Editing a nanobody against an acyl carrier protein

A serine at the start of a helix, in the Asp-Ser-Leu motif where such proteins carry their phosphopantetheine arm, marked one edge of the site on the target, the acyl carrier protein of Malacoplasma iowae. Every structure and outcome here came from comparing computer predictions, and none was measured.

Target sequence: MNIKNDVIKIIKNELNIDLNEKKMGINFKEFGVDSLEIMELIIKIESEFDLSFPDDELLKLKTVNDLIGLIEQIKK

Starting nanobody: QVQLVESGGGLVQAGGSLRLSCAASGSIPSRNYSGWYRQAPGKQRELVATITSGGLAAYADSVKGRFTISRDNAKNTVYLQMNSLKPEDTAVYYCRHVSIPGGSSYEYWGQGTQVTVSS

In silico complex, binder last:
């Protein structure tokens, strides 16, 4: 719950995108977020959550749900 | 404390190439990202390319296939190889470095280097 809400807030602040449940599973590309914007988002996420994503996991990220799942996995 | 010094800018004809360097002084934490931004007169600063400390790169669509970001961690230096340059690439290019130590981030910028592409 807190991770999901925090991620939604960060995405609104960084990308000016309002997320709903349907957008959480849609590829970032489908709502206009390019690979550079994703990398800038990742930098912000790593800072806010004090974590580090492996490069091979960054390559796999396609959706907001993927991002949330990866954060949850690392914080376990 | 990190200080960034860009070099390699200059005047080049369209179709030409330049290689920008960004040398970092000081100690760089292993958790870091480097990137190149550019700003043309009257335009917003835009991110051109970014690279992780492990070498994973991403590019703006406008430069894909023409620009390559790379890094030499032993030299604390990040490069931008710019090929097939166009007048639209004319801008001041800035190096940025972001370190994320212990729950906070540090962002460092270089002074910028001018790239001018003549037709």
């Amino acid at each position: 719950m807190n991770i999901k809400n925090d991620v939604i807030k960060i995405i609104k602040n960084e990308l000016n995108i309002d997320l709903n449940e349907k957008k959480m599973g849609i590829n970032f590309k489908e709502f206009g977020v390019d690979s550079l914007e994703i990398m800038e988002l990742i930098i912000k996420i790593e800072s806010e959550f004090d974590l580090s994503f492996p490069d091979d996991e960054l390559l796999k990220l396609k959706t907001v749900n993927d991002l949330i799942g990866l954060i949850e996995q690392i914080k376990k | 404390q990190v200080q960034l010094v860009e070099s390699g800018g200059g005047l080049v004809q369209a179709g030409g190439s330049l290689r920008l360097s960004c040398a970092a002084s000081g100690s760089i934490p292993s958790r870091n990202y480097s990137g190149w931004y550019r700003q043309a007169p009257g335009k917003q600063r835009e991110l051109v390319a970014t690279i992780t400390s492990g070498g994973l790169a991403a590019y703006a669509d406008s430069v894909k296939g023409r620009f390559t970001i790379s890094r030499d961690n032993a030299k604390n230096t990040v490069y931008l190889q710019m090929n097939s340059l166009k007048p639209e690439d004319t801008a001041v290019y800035y190096c940025r470095h972001v370190s994320i130590p212990g729950g906070s981030s540090y962002e460092y910028w270089g002074q910028g280097t001018q790239v001018t592409v003549s037709s």

Numbering runs sequentially along each chain rather than following an antibody scheme. Beyond that serine, Ser35, the target offered greasy side chains (Leu36, Met39, Ile43, Leu58, Leu59) among acidic ones (Glu40, Glu46, Asp50, Asp55). The binder met them with its three loops, CDR1 to CDR3, and part of its framework. Each round edited the best design so far and was judged against it.

Round 1 changed the binder's Gly54 to Pro, and the predicted affinity fell far behind that of the starting design. This CDR2 glycine had only grazed target Asp55, and the variant could not be placed reliably. Proline's ring may have forbidden a backbone shape that glycine allowed. Gly54 stayed.

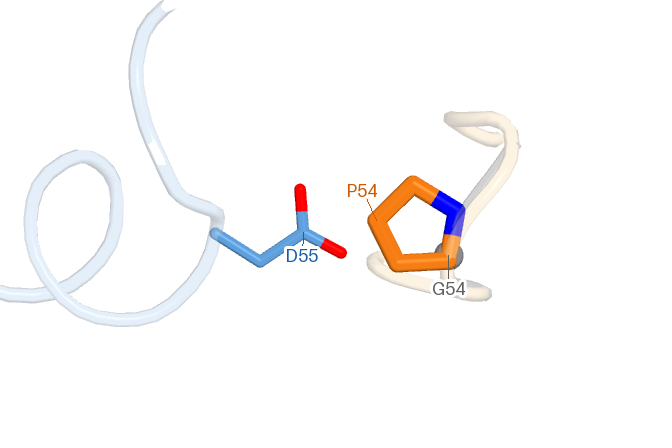
Gly54 to Pro, overlaid on the earlier pose near target Asp55, with the old side chain gray, the new one orange and target residues blue. Here and below, any dashes link polar atoms that lie close in one sampled model; some don't hold up in repeat predictions, and the text doesn't count them.

Round 2 changed Ser105 to Asp in CDR3, and I'd call it a heavy loser for predicted binding. The serine had brushed target Ser47, while the variant found no trustworthy position. Negative charge near an acidic surface was a possible cause, and the edit was dropped.

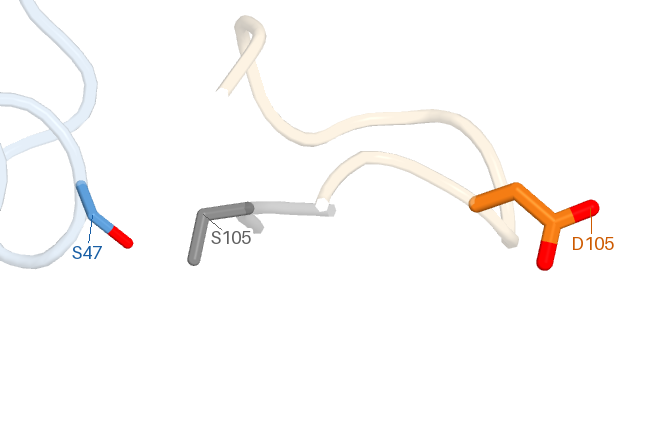
Ser105 to Asp, overlaid on the earlier pose near target Ser47.

Round 3 paired Ile100 to Asn with Ser104 to Leu in CDR3, which in silico raised affinity. Ile100 had rested on target Ile43, Glu46 and Ser47; asparagine kept only Ser47, and Leu104 lost the serine's faint touch there. Meanwhile the binder's Arg31 traded its salt bridge with target Asp50 for bridges with Glu46 and Asp55, and gained a hydrogen bond to the Phe53 backbone. That rearrangement may have outweighed the lost packing. Both edits were carried forward.

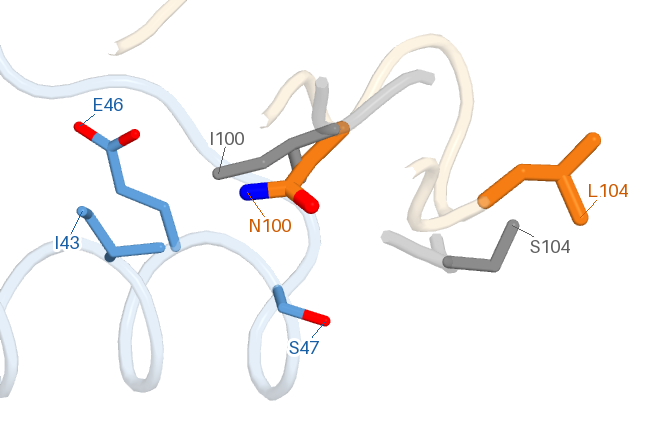
Ile100 to Asn and Ser104 to Leu, with target Ile43, Glu46 and Ser47.

Round 4 combined Leu56 to Ile, Ala58 to Val and Gly103 to Thr, which rendered the modelled binder far less potent. Leu56 had lain against target Asp55, Leu58 and Leu59, Ala58 against Ser35 and Leu36, and Gly103's backbone had bonded to Asp50. No dependable complex emerged. All three replacements branch close to the backbone and may have crowded it; none was kept.

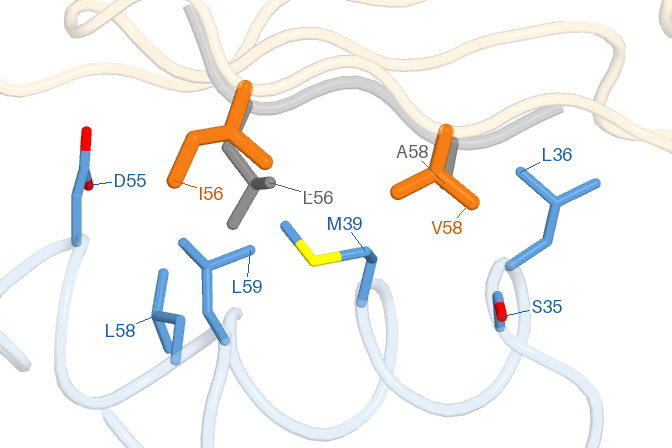
Leu56 to Ile and Ala58 to Val, with target Ser35, Leu36, Leu58 and Leu59.

In round 5, what Arg31 to Lys, Gly54 to Ile and Gly55 to Tyr did to predicted binding was reduce it sharply. The variant had no reliable placement and was discarded. Lysine kept the charge but perhaps could not span target Glu46, Asp55 and Phe53 like arginine's broad tip. Bulk replacing the CDR2 glycines, which skimmed target Asp55, was equally suspect.

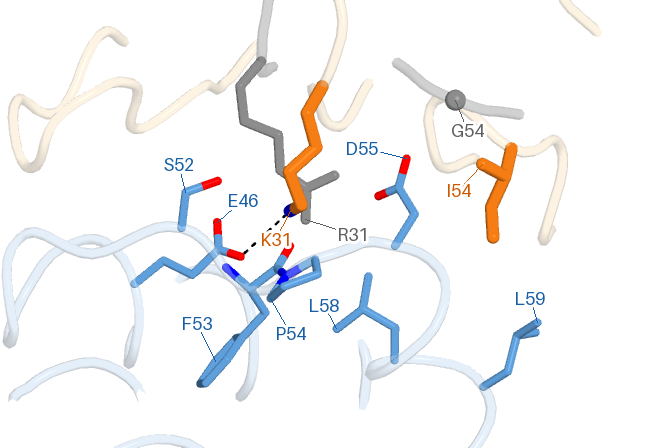
Arg31 to Lys and Gly54 to Ile, with target Glu46, Phe53 and Asp55.

Round 6 made Arg31 to Lys, Tyr33 to Arg and Asn100 to Arg, and the computed affinity trailed the best design so far by a wide margin. In CDR1, Tyr33 had covered target Met39 and Ile43 while hydrogen bonding to Glu46, a double role that arginine might fill poorly. The new arrangement was too uncertain to assign blame, and all three were dropped.

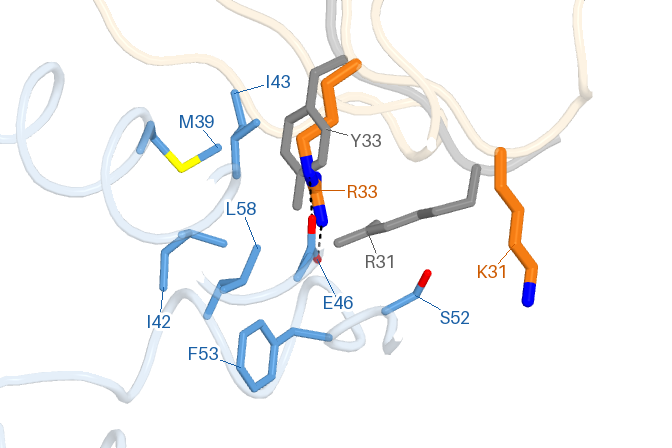
Tyr33 to Arg and Arg31 to Lys, with target Met39, Ile43 and Glu46.

Round 7 joined Asn100 to Arg with Gly103 to Glu, a pair I'd rate a major setback for predicted binding. Asn100 had leaned on target Ser47 and Gly103 had bonded to Asp50, but the variant would not settle convincingly. Glutamate may have repelled that aspartate, or arginine may have fitted badly. Neither stayed.

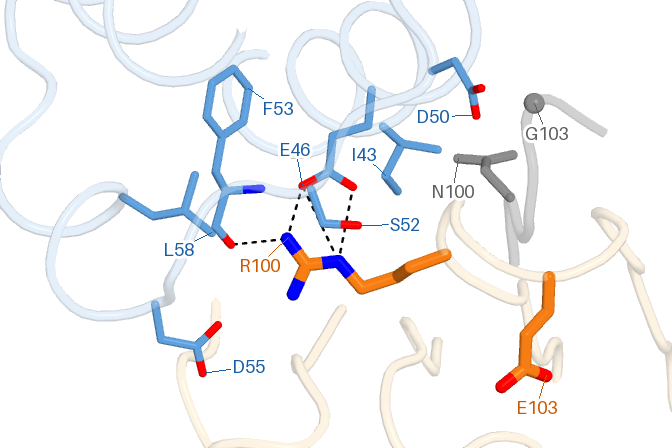
Asn100 to Arg and Gly103 to Glu, with target Glu46 and Asp50.

Round 8 tried Asn100 to Leu alone, and in silico it lowered affinity. Both side chains rested on target Ser47, and the binder's Asp61 no longer sat near the like charge of target Asp34, which should if anything have helped. The contacts did not explain the loss, and Asn100 remained.

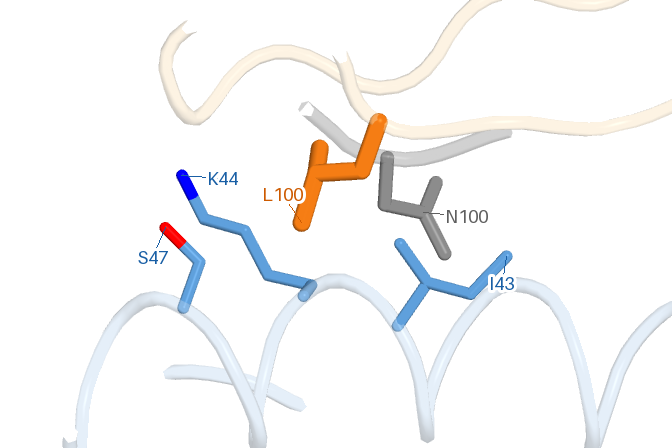
Asn100 to Leu, with the old binder overlaid on the new pose, near target Ile43, Lys44 and Ser47.

Round 9 changed Leu56 to Met, which left the binder less potent in the prediction. Methionine kept target Leu58 and Leu59 and reached Met39, but let go of Asp55. Leucine's shape apparently suited this hydrophobic patch better than a longer, more flexible chain, and it was retained.

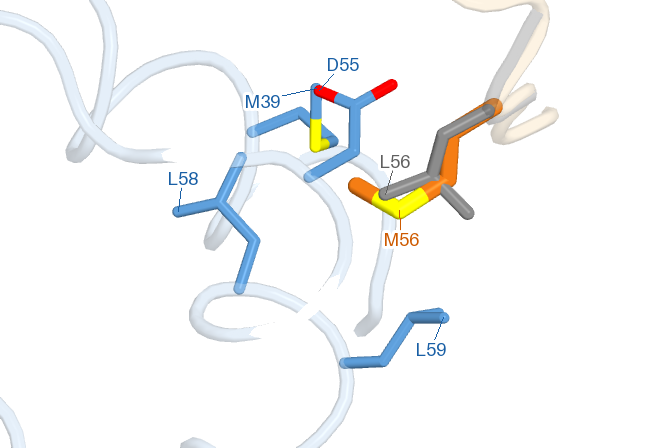
Leu56 to Met, with target Met39, Asp55, Leu58 and Leu59.

In round 10, the effect of Tyr33 to Trp and Gly54 to Leu on modelled binding was a steep decline. No credible complex formed, and both were dropped. Tryptophan lacked the hydroxyl that tyrosine offered target Glu46, while leucine again put a side chain in place of the glycine beside target Asp55.

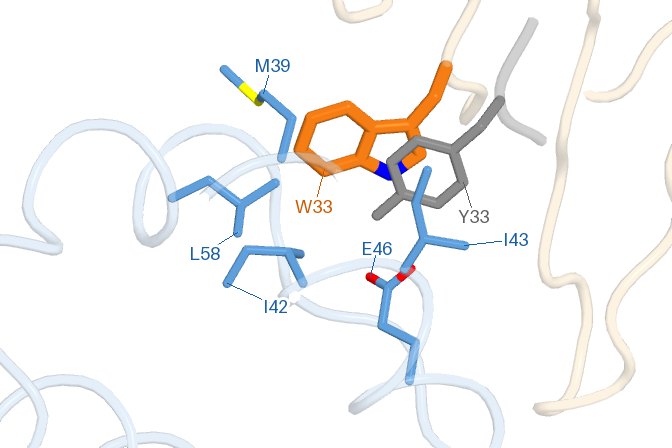
Tyr33 to Trp, with target Met39, Ile43 and Glu46.

Round 11 changed Ser53 to Asp in CDR2, and the predicted affinity exceeded that of the best design so far. Neither residue made steady contact with the target, so the contacts offered no explanation, though aspartate might have steadied the loop. Asp53 was carried forward.

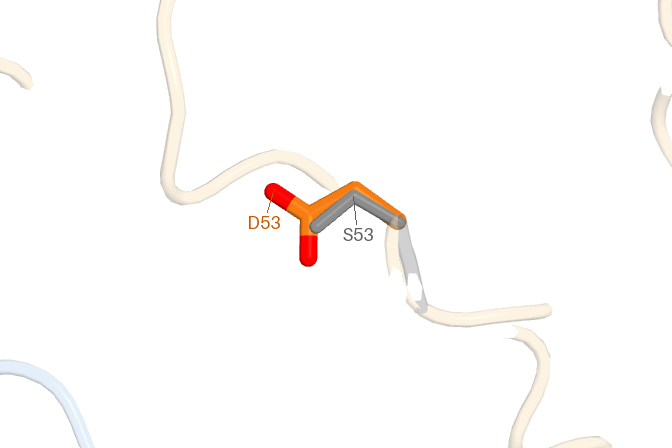
Ser53 to Asp, with no target residue close enough to draw.

Round 12 made Thr50 to Ala and Tyr59 to Arg in CDR2, and I'd call the pair a loser for computed binding. Threonine had pressed against target Leu36 and Met39, which the smaller alanine hardly reached. Position 59 stayed marginal, while the binder's Arg96 lost its salt bridge with target Glu40. The thinner packing and missing bridge were plausible causes, and both edits were dropped.

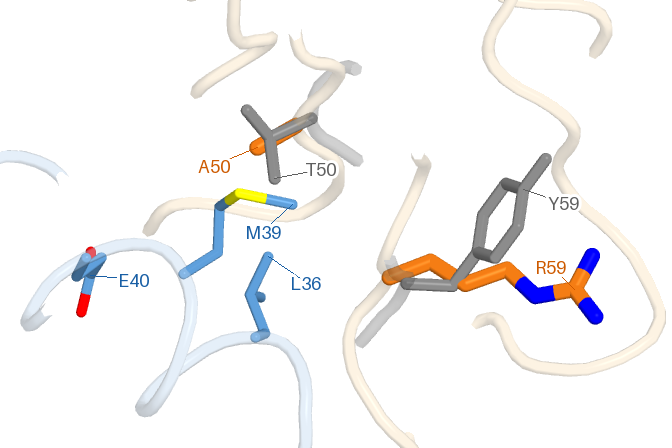
Thr50 to Ala and Tyr59 to Arg, with target Leu36, Met39 and Glu40.

Round 13 combined Val98 to Ile, Asn100 to Leu and Leu104 to Arg in CDR3, and in silico affinity rose. Valine by then only brushed target Ile43, whereas the larger isoleucine sat firmly on it. Leu100 added target Glu46 to Ser47, and Arg104, like its predecessor, found no steady partner. Since Leu100 alone had fared worse in round 8, any benefit from it seemed to depend on its surroundings. All three were carried forward.

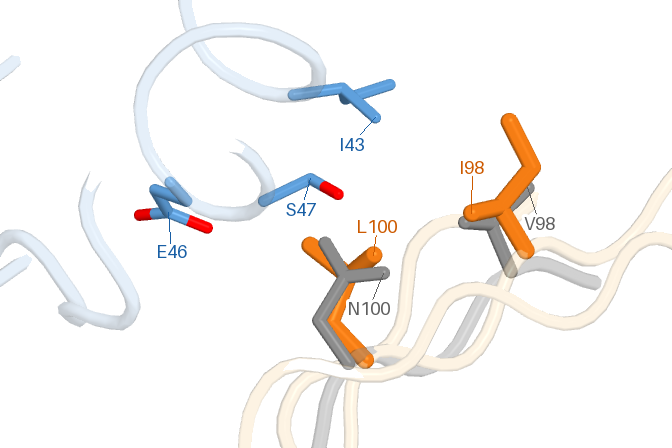
Asn100 to Leu and Val98 to Ile, with target Ile43, Glu46 and Ser47.

Round 14 paired Gly55 to Arg with Leu56 to Ile, rendering the binder far less potent in the model. Arginine merely grazed target Asp55, and isoleucine lost target Leu58. The binder's Gly54 gained a backbone bond to Asp55, but its Asp53 came near that like charge and its Thr52 stopped packing there. Framework Tyr37 also lost its hydrogen bond to target Glu40. The loop seemed to have shifted unfavorably, and neither edit stayed.

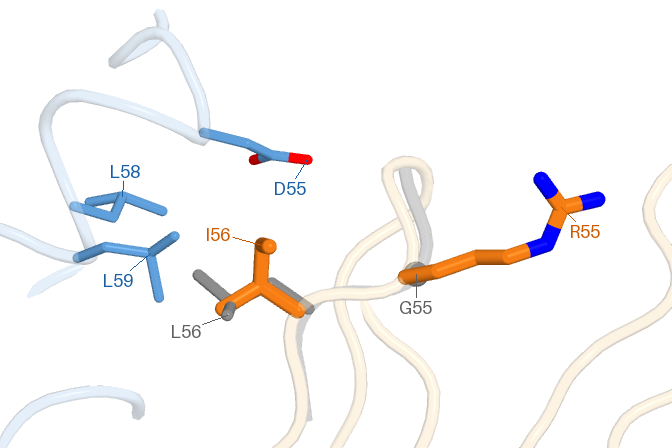
Leu56 to Ile and Gly55 to Arg, with target Asp55, Leu58 and Leu59.

In round 15, what Thr52 to Ser and Leu56 to Lys did to expected binding was weaken it greatly. Thr52 had touched target Met39 and hydrogen bonded to Asp55; the variant could not be positioned with confidence. Serine gave up a methyl group and lysine brought charge to the target's leucines, either of which might have hurt. Both were discarded.

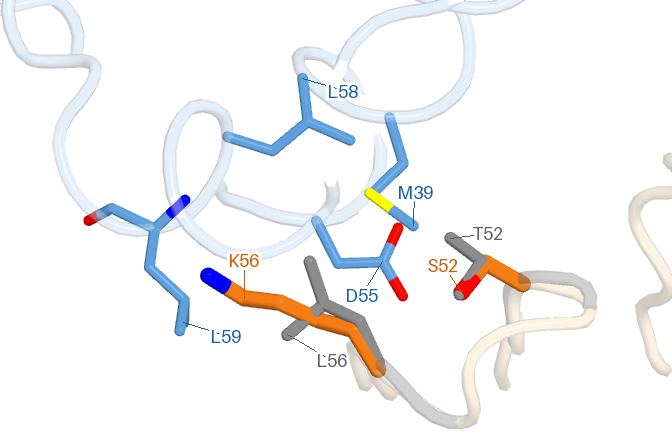
Leu56 to Lys and Thr52 to Ser, overlaid on the earlier pose near target Met39, Asp55, Leu58 and Leu59.

Round 16 changed Ser105 to Leu, and the predicted affinity roughly equalled that of the best design so far. Leucine extended a faint touch on target Ser47 to Ile43 and Lys44, apparently too lightly to matter. Ser105 stayed.

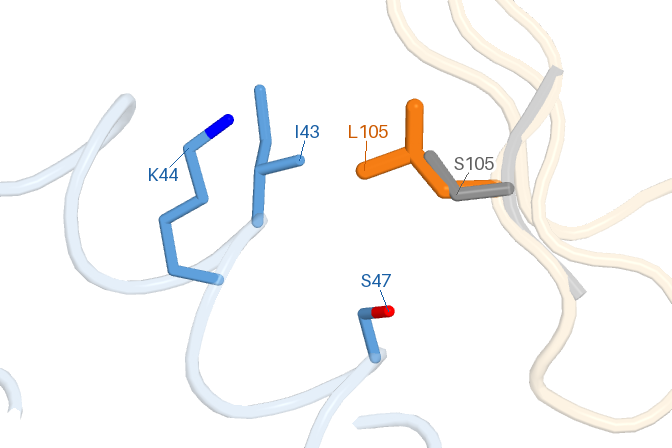
Ser105 to Leu, with target Ile43, Lys44 and Ser47.

Round 17 made Gly54 to Ile and Tyr59 to Phe, which I'd call a severe loss for predicted binding. Tyr59 had only skimmed target Ser35 and Leu36, and Gly54 target Asp55, yet no reliable complex remained. Earlier results pointed toward the lost glycine, without proving it responsible. Neither edit was kept.

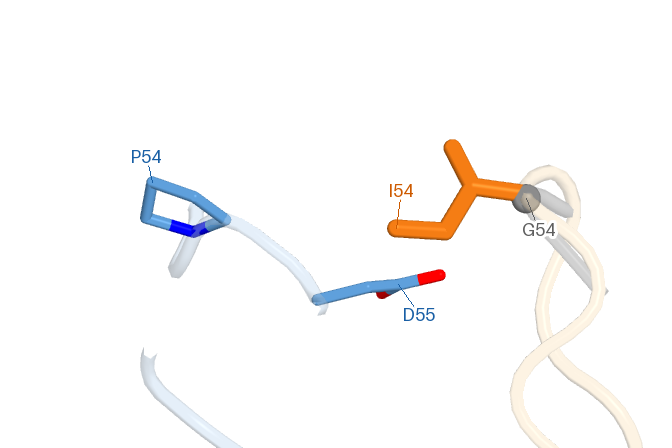
Gly54 to Ile, overlaid on the earlier pose near target Pro54 and Asp55.

Round 18 combined Ala58 to Pro, Leu100 to Ile and Ser105 to Arg, and in silico affinity dropped steeply. Proline added target Met39 to Ser35 and Leu36, isoleucine lost target Glu46, and arginine only brushed Ile43 and Ser47. These modest shifts did not account for so large a fall, though proline may have strained the backbone. All were dropped.

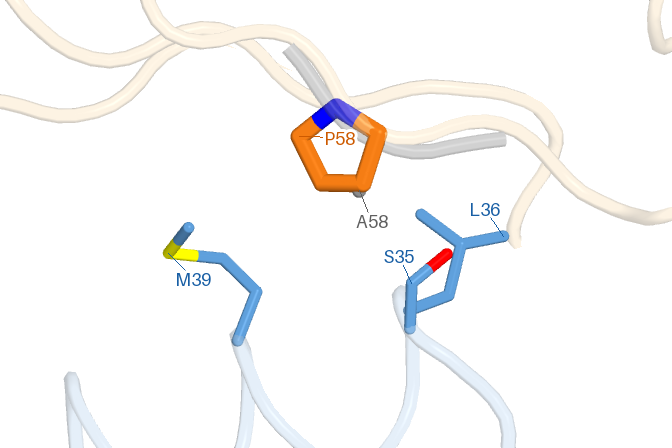
Ala58 to Pro, with target Ser35, Leu36 and Met39.

Round 19 made Arg31 to Ser, Tyr33 to Trp and Tyr59 to Asp, leaving the modelled binder far less potent. Serine lost all of arginine's bonds, tryptophan kept target Met39 and Ile43 but lost Glu46, and position 59 remained peripheral. The binder's Thr50 and Thr52 also lost packing. Removing CDR1's polar anchors probably loosened the interface, and the variant was set aside.

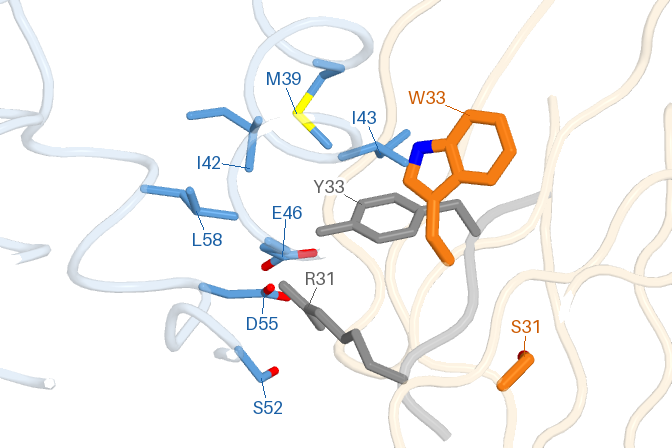
Tyr33 to Trp and Arg31 to Ser, with target Met39, Ile43, Glu46 and Asp55.

The best design overall came from round 13, differing from the start by Ser53 to Asp, Val98 to Ile, Ile100 to Leu and Ser104 to Arg. It was predicted to bind far better than the start, with moderate confidence in its interface.

Final nanobody: QVQLVESGGGLVQAGGSLRLSCAASGSIPSRNYSGWYRQAPGKQRELVATITDGGLAAYADSVKGRFTISRDNAKNTVYLQMNSLKPEDTAVYYCRHISLPGGRSYEYWGQGTQVTVSS

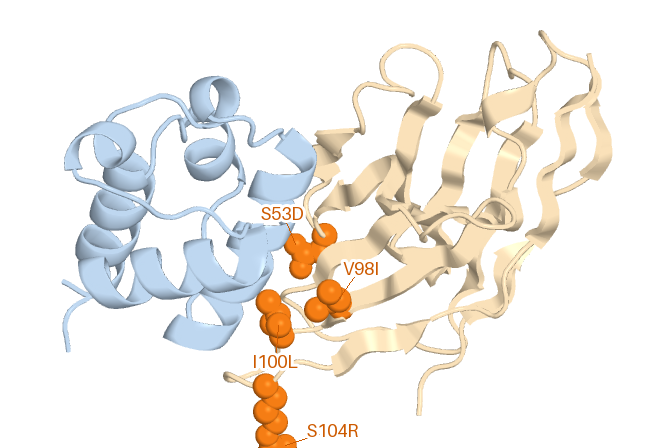
The final complex, with the target pale blue, the binder pale orange and side chains that differ from the start as orange spheres.

For this target, the predictions favored snug hydrophobic packing bordered by partners for its acids. The binder's Leu47, Thr50 and small Ala58 covered target Leu36, Leu56 fitted the Leu58 and Leu59 patch, Ile98 met Ile43, and Leu100, in this setting, lay along Glu46 and Ser47. Tyr33 supplied both a ring for target Met39 and Ile43 and a hydroxyl for Glu46. Arg31 bridged target Glu46 and Asp55, Arg96 and Tyr37 held Glu40, Thr52 bonded to Asp55, and Gly103's backbone bonded to Asp50. Asp53 was favored without any steady contact.

The predictions disfavored proline at binder position 54, methionine at 56 and aspartate at 105. Every variant replacing Arg31, Tyr33, Thr50, Thr52, Ala58 or the glycines at 54, 55 and 103 also fared worse, though mostly alongside other edits. The computed designs did best with those anchors and small loop residues intact, and adding positive charge was no dependable route to this acidic surface.